# Side-chain swaps in a minibinder against 8-oxo-dGTP diphosphatase

The target is 8-oxo-dGTP diphosphatase from Eubacteriales.

Target sequence: MPELTTLCYISEDDKVLFIHKGEKDDPNCGKFLGVGGHFEQGESPEECVLREISEETGIVPEELDGFRYRGIVTFVSDRYGVEYMHVFTACYAGTRNVVPGSCSEGELMWIPLQDIYGLPMWEGDKVMFDCLYKEAVNGFFSLKLEYEGDKLVGCEKHIFT

Starting binder: NEDDESLLKLIERFAERYLDDPEDLEVFERVLLKLYEGENVDDDEIDEAREIADRVDVEQLRFGVQIIERIRERHKERKKQ

Modelled complex:
């Protein structure tokens, strides 16, 4: 069965919250990822991503502004299988400081928006950032990314404005 | 500031993890210490770090050099204000 997941890129003051993966046996080891995870049975994408945000960061939905479903990424890997990723963005508008530190998935870090393209990440994540921050800023995208190992070998992009 | 300090700490961890040559590590540690203390980092020091990152060819070190340059520019802007 293909995997169903969510991702959210949460911003504050021109910074974006990432998880830095550190586990040696994780295919994502050393990479920076958005906040998210796998669906539980019967969850909508919104329910899943808000639950995952709360679990990993402690941020609750009332602390988020501009929460928005931004697109779907179809991830196809010869090594890891197929994953359908539901991508969201939001702004942290709470009053407390969200402190970097350990979470169950790795280490939380605020990265300046202007620096996110240089992060160690899956090659196709840069294509997704183009969708999020350049081509579909006020819209929705559907992006298919095909990998052989770690190498991006196919990319299909649809922008809906 | 607090965000810059967190990034400098991350870069320090990358340097320790990916640099085997003590002289290369010392270059990164010296630049990072200057940035922690608000001292100027000149172009030659950044070029030396960049040459190391390019030679070692590790994404984390290249990211580190990019951030070092950005933090230096922020420090210069603060002094002008």

Every structure and outcome here is computed, and none has been measured in the laboratory.

## Round 1: Gln60Met

Gln60, in the binder's fourth helix, becomes methionine. The starting design cannot be placed reliably on the target, so the glutamine has no known partners. After Gln60Met, the binder is predicted to hold on more loosely than the starting design does. Its placement is equally uncertain, leaving no contacts to explain the decline, and the starting design remains the running best.

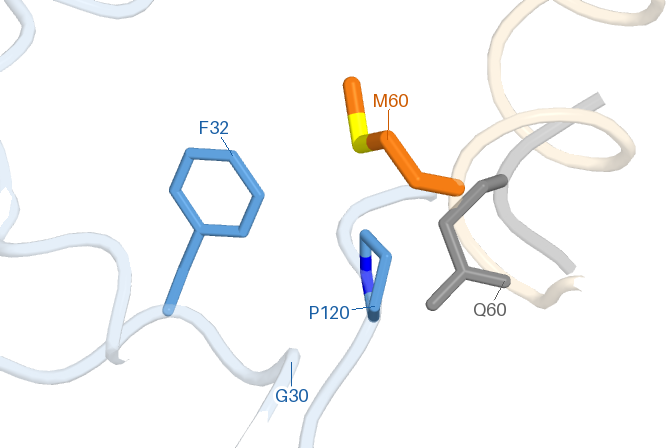
Gln60Met near the target's Gly30, Phe32 and Pro120, with the old side chain in gray, the new one in orange and target residues in blue. These views use one predicted model apiece and draw its polar contacts as dashes; the text follows the consensus of the predictions, so the two can differ.

## Round 2: Phe14Tyr

Phe14, in the binder's first helix, likewise has no assignable contacts. The Phe14Tyr variant is predicted to bind far better and becomes the running best. The complex now has a defined geometry, in which Tyr14 both lies against the target's His20 and hydrogen-bonds to it. Tyrosine keeps the aromatic ring and adds a hydroxyl, whose directional bond probably helps to settle the binder in one orientation.

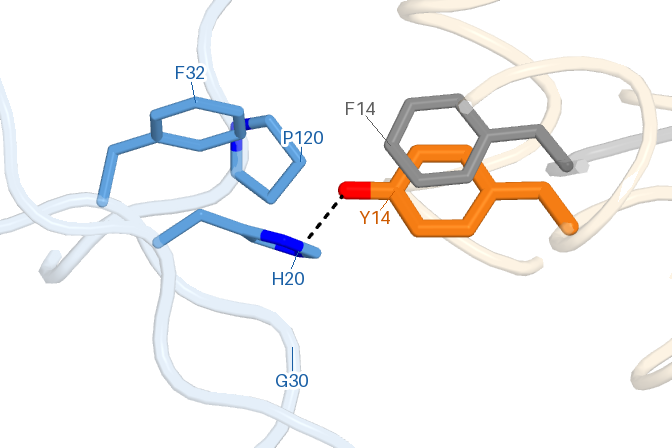
Phe14Tyr with the target's His20, Gly30, Phe32 and Pro120.

## Round 3: Phe63Tyr

Phe63, in the binder's fourth helix, nestles among the target's Phe32, Gly118, Leu119 and Pro120. What Phe63Tyr produces is much weaker predicted binding, and the swap is dropped. The binder no longer has a dependable placement. This patch is largely nonpolar and probably offers a hydroxyl neither room nor a partner to repay the loss of its surrounding water. The same chemical change can thus have opposite effects at two sites.

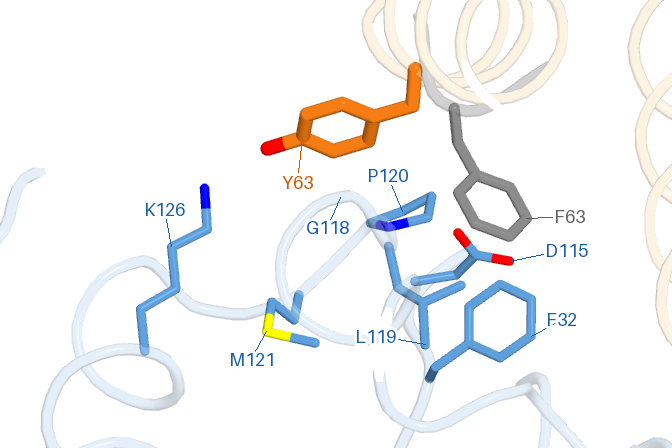
Phe63Tyr among target residues including Phe32, Gly118, Leu119 and Pro120.

## Round 4: Glu2Gln and Arg13Lys

In the binder's first helix, Glu2 grazes the target's Val99, and Arg13 forms a salt bridge with the target's Glu107. After Glu2Gln and Arg13Lys, the modelled grip is looser than that of the running best, so neither is kept. Gln2 has no lasting contact, Lys13 only brushes Glu107, and the binder's Gln60 loses its hydrogen bond to the backbone of the target's Gly30. The lost polar bonds may matter, but the two swaps cannot be separated here.

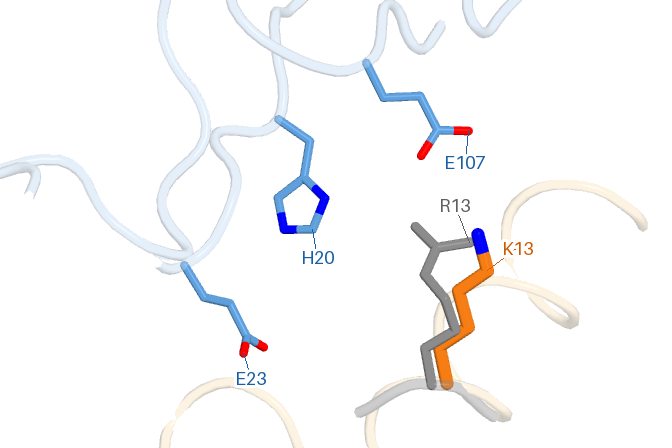
Arg13Lys with the target's His20, Glu23 and Glu107.

## Round 5: Leu10Val and Tyr14Lys

The binder's Leu10 rests on the target's His20, Phe32 and Met109, while Tyr14, one helical turn along, bonds to His20. With Leu10Val and Tyr14Lys, predicted binding is far worse, and both are discarded. No reliable arrangement of the complex remains. Valine shortens a nonpolar side chain, and lysine replaces a ring and hydroxyl with a flexible, charged arm. Either could undo the fit around His20.

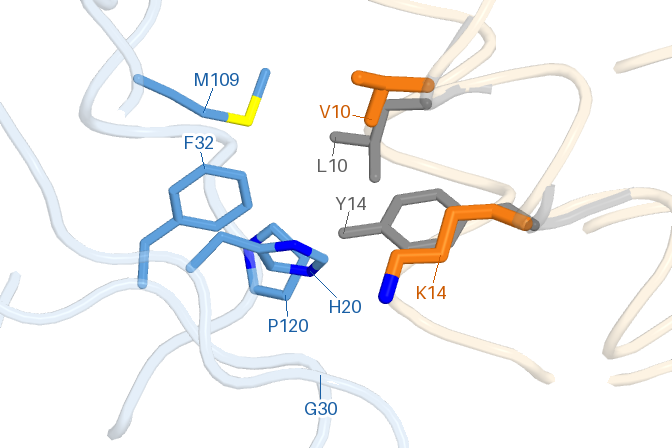
Leu10Val and Tyr14Lys, laid onto the earlier design's pose, with the target's His20, Phe32 and Met109.

## Round 6: Arg13Leu and Glu59Asp

The binder's Arg13 pairs with the target's Glu107. Glu59, in the binder's fourth helix, pairs with the target's Lys31 and leans on Pro120. Together, Arg13Leu and Glu59Asp leave predicted binding essentially unaltered, and the running best stands. Yet both salt bridges disappear: Leu13 has no regular partner, and the shorter Asp59 just skims Pro120. The binder's Phe63 also loses touch with the target's Phe32. The contacts do not explain this tolerance, though salt bridges exposed to water often contribute little net stability.

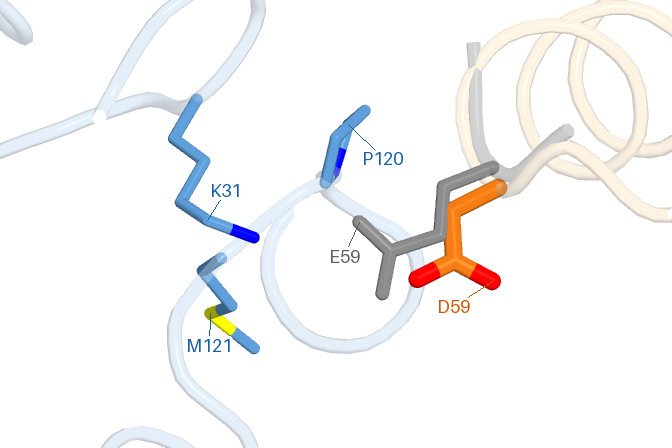
Glu59Asp with the target's Lys31, Pro120 and Met121.

## Round 7: Glu12Arg and Gln60Pro

Glu12, in the binder's first helix, makes no persistent target contact. Gln60 hydrogen-bonds to the backbone of the target's Gly30 and lies against Pro120. After Glu12Arg and Gln60Pro, the binder is expected to hold on far more loosely than the running best does, and the pair is set aside. Its position on the target becomes uncertain. Proline lacks the backbone NH used in helical hydrogen bonding and could distort the fourth helix, although the charge reversal at position 12 may also contribute.

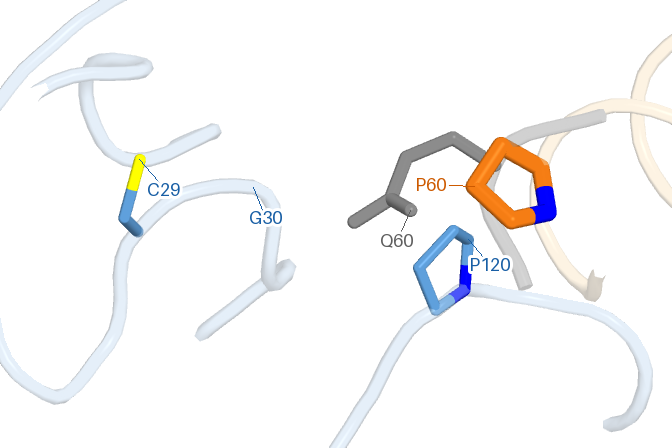
Gln60Pro with the target's Cys29, Gly30 and Pro120.

## Round 8: Arg17Lys and Arg70Lys

Arg17, in the binder's first helix, touches the target's Glu23. Arg70, in the fourth, lies along the target's helical Gln114 and Asp115 and forms a salt bridge with the latter. The Arg17Lys and Arg70Lys variant is predicted to bind much worse and is not retained. It has no well-defined binding mode, although both positive charges survive. Arginine's flat guanidinium group offers more surface and more hydrogen bonds than lysine's amine, which may matter at either site.

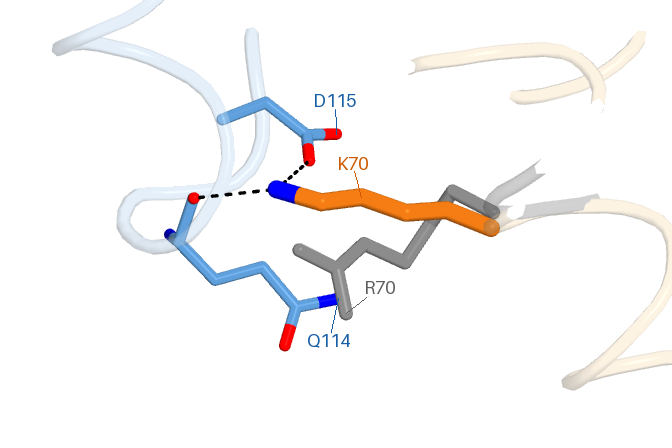
Arg70Lys with the target's Gln114 and Asp115.

## Round 9: Ser6Arg and Arg17Gln

Ser6, early in the binder's first helix, makes only glancing contact with the target's Pro100 and Met109, while Arg17 touches the target's Glu23. Ser6Arg and Arg17Gln produce tighter predicted binding, and both enter the running best. Arg6 lies against Pro100, whereas Gln17 has no consistent partner. The longer side chain at position 6 plausibly adds useful contact with the proline ring, though neither swap is tested alone. Arginine at position 17 appears dispensable in this setting.

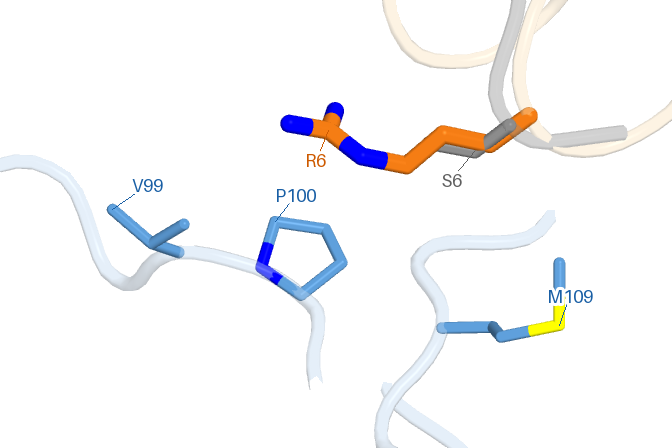
Ser6Arg with the target's Val99, Pro100 and Met109.

## Round 10: Arg13Lys

The binder's Arg13, still paired with the target's Glu107, is now changed on its own. After Arg13Lys, the predicted hold is looser than that of the running best, and arginine stays. Lys13 makes no sustained contact, perhaps because it is too short to reach the carboxylate well. The missing bridge may not be the whole reason, since leucine also loses it in round 6, alongside Glu59Asp, at no evident cost.

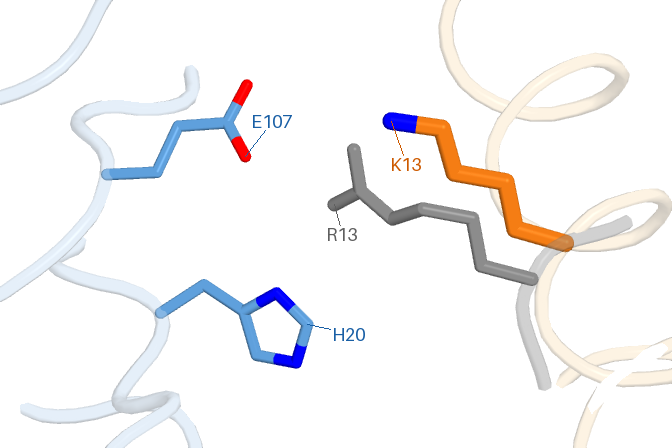
Arg13Lys with the target's His20 and Glu107.

## Round 11: Gly38Arg

Gly38 sits in a binder loop, clear of the target. The Gly38Arg variant binds worse in the prediction and is dropped. Arg38 also stays clear, but the interface shifts: the binder's Leu10 regains contact with the target's His20, and Glu59 loses a hydrogen bond to the backbone of the target's Met121. Glycine permits backbone angles that other residues resist, so the swap may act indirectly by straining the loop.

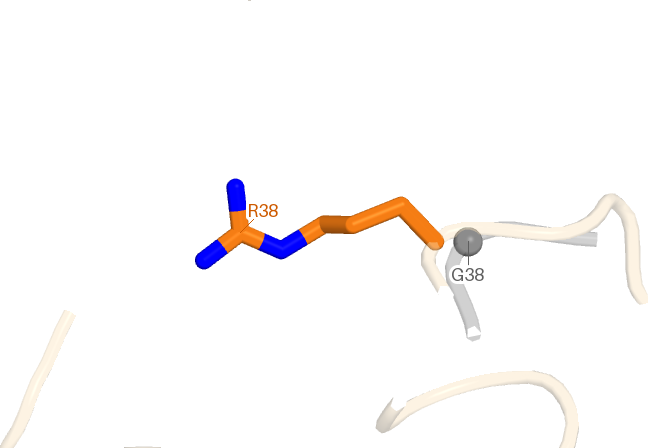
Gly38Arg, with no target residue close enough to be drawn.

## Round 12: Phe63Asn

The binder's Phe63 covers the target's Phe32 and the stretch from Gly118 to Pro120. What Phe63Asn produces is far weaker computed binding, so phenylalanine stays. As with tyrosine, the binder can no longer be placed with confidence. One replacement is larger and the other smaller, but both bring a polar group, which suggests that this site needs a nonpolar side chain of about phenylalanine's size.

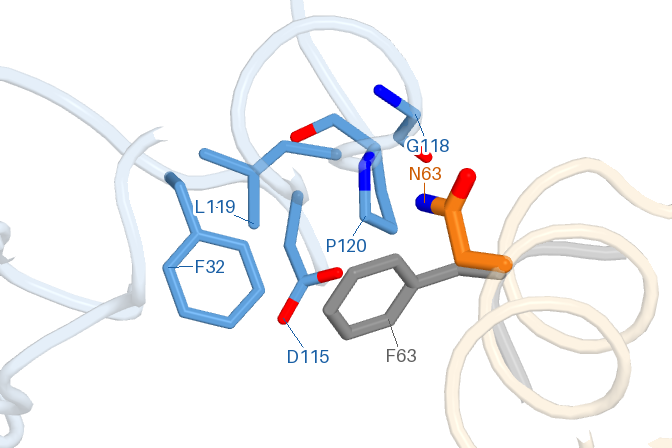
Phe63Asn, laid onto the earlier design's pose, with the target's Phe32, Asp115, Gly118, Leu119 and Pro120.

## Round 13: Gln60Met and Arg74Glu

The binder's Gln60 bonds to the backbone of the target's Gly30 and touches Pro120. Arg74, farther along the fourth helix, has no stable target contact. After Gln60Met and Arg74Glu, the binder is predicted to hold on more tightly, and this variant becomes the running best.

Met60 trades the hydrogen bond for nonpolar contact with the target's Phe32 while keeping Pro120, and Glu74 grazes the target's Gln114. The binder's Leu7, Leu10 and Phe63 gain contacts with the target's Ile111, His20 and Asp115, respectively, while Glu59 loses its bond to the target's Met121. Broader packing may explain the gain. Because Gln60Met alone fares worse in round 1, any benefit from it probably depends on context, such as Tyr14 or the accompanying Glu74.

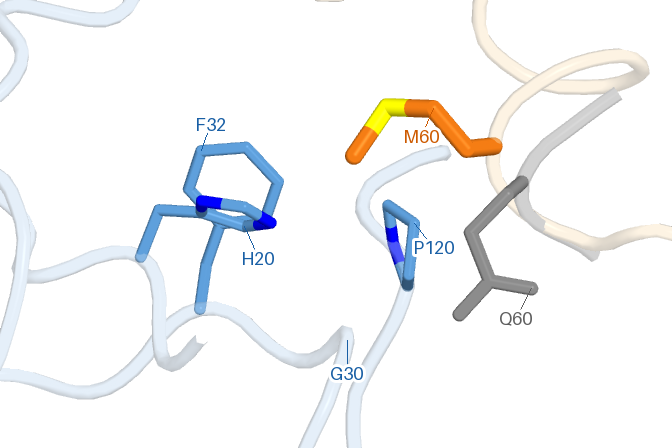
Gln60Met with the target's His20, Gly30, Phe32 and Pro120.

## Round 14: Val58Asn

Val58 lies in the binder loop leading into the fourth helix and does not engage the target. The Val58Asn variant is predicted to bind far worse and is discarded. Asn58 does not engage the target either, so direct contacts offer no explanation. The valine may help to position the helix through nonpolar packing within the binder.

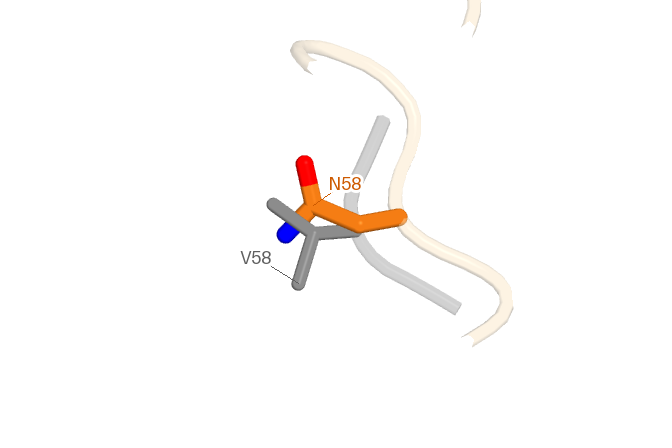
Val58Asn, with no target residue near enough to be shown.

## Round 15: Asp43Glu and Met60His

Asp43, in the binder's third helix, has no regular target partner, while Met60 rests on the target's Phe32 and Pro120. Asp43Glu and Met60His produce weaker predicted binding, and neither is carried forward. Glu43 remains unengaged. His60 keeps Pro120 and restores the hydrogen bond to the target's Gly30, but gives up Phe32. The binder's Leu7 slips from the target's Met109 and Ile111 to Pro112, and Leu10 leaves the target's His20. Packing seems to be worth more than the bond in this setting, though an effect of Asp43Glu cannot be excluded.

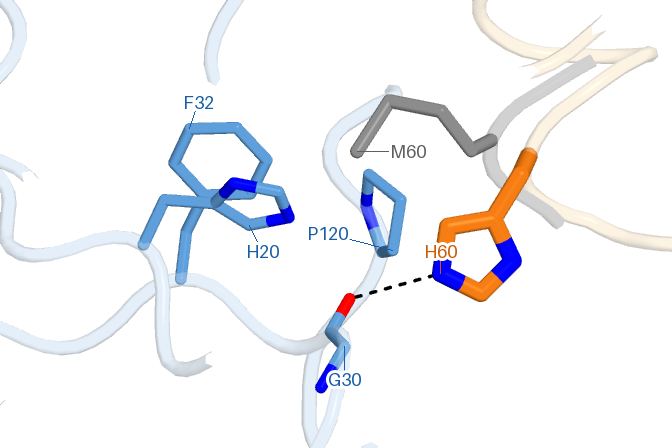
Met60His with the target's His20, Gly30, Phe32 and Pro120.

## Round 16: Ala49Leu and Ile67Val

Ala49, in the binder's third helix, is out of contact, and Ile67, in the fourth, lies against the target's Asp115. After Ala49Leu and Ile67Val, the modelled hold is about as tight as that of the running best, which stays unchanged. Leu49 finds no target partner, and Val67, one carbon smaller than isoleucine, only brushes Asp115. That contact is probably a minor one.

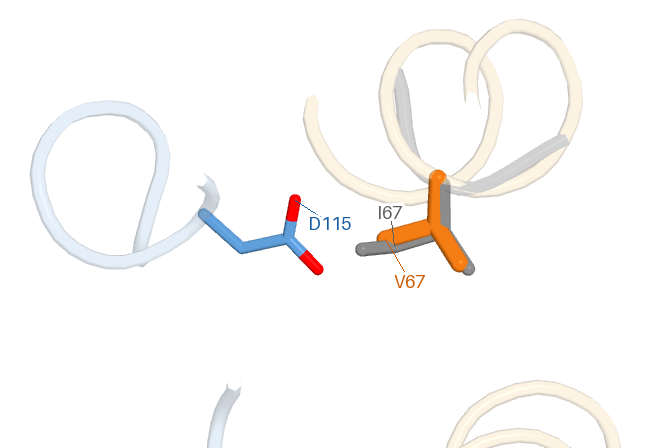
Ile67Val with the target's Asp115.

## Round 17: Leu7Ile and Arg70Trp

Leu7, in the binder's first helix, sits on the target's Met109 and Ile111. Arg70 lies along the target's Gln114 and forms a salt bridge with Asp115. With Leu7Ile and Arg70Trp, the binder is predicted to bind far worse, and both swaps are dropped. It docks in a different orientation, with Ile7 on the target's Phe32 and Pro120, and Trp70 against the target's His20, Gly22, Cys29 and Gly30. Tryptophan cannot form the salt bridge, and isoleucine branches closer to the backbone than leucine, so either could unsettle the earlier arrangement.

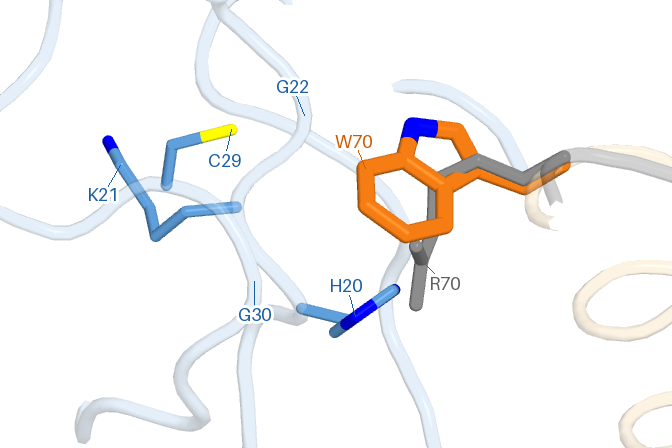
Arg70Trp, with the old binder laid onto the new pose, beside the target's His20, Gly22, Cys29 and Gly30.

## The overall best design

The best design is that of round 13, carrying Ser6Arg, Phe14Tyr, Arg17Gln, Gln60Met and Arg74Glu. It is predicted to bind far better than the starting design, through a confidently modelled interface formed by its first and fourth helices.

Final binder: NEDDERLLKLIERYAEQYLDDPEDLEVFERVLLKLYEGENVDDDEIDEAREIADRVDVEMLRFGVQIIERIREEHKERKKQ

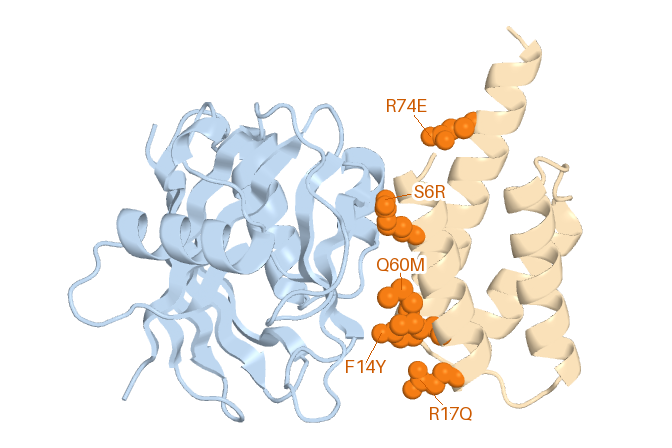
The whole final complex, with the target in pale blue, the binder in pale orange and the side chains that differ from the start as orange spheres.

## What this target wants from a binder

The predictions most clearly favor two aromatic anchors on the binder. Position 14 calls for tyrosine, which offers the target's His20 both a ring and a hydrogen bond. Position 63 calls for phenylalanine, a wholly nonpolar ring against the target's Gly118, Leu119 and Pro120.

Around these, the favored design spreads nonpolar side chains over the target's strands: Leu7 on Met109 and Ile111, Leu10 on His20, Phe32 and Met109, and Met60 on Phe32 and the loop residue Pro120. The binder's Arg6 covers the target's Pro100. Support for these choices comes mostly from paired swaps and is less certain.

Charged binder residues complete the interface, with Asp3, Arg13, Glu59 and Arg70 meeting the target's Lys15, Glu107, Lys31 and Asp115, respectively. Both variants that replace Arg70 fare far worse, though each carries a second swap. The bridges from positions 13 and 59 seem less essential, and Asp3 is untested, as is the hydrogen bond from the binder's Gln66 to the backbone of the target's Asp115.

The predictions argue against polar groups at position 63, lysine in place of Arg13 and, more tentatively, proline at position 60. They also favor keeping the binder's loop residues Gly38 and Val58, where swaps weaken modelled binding without touching the target.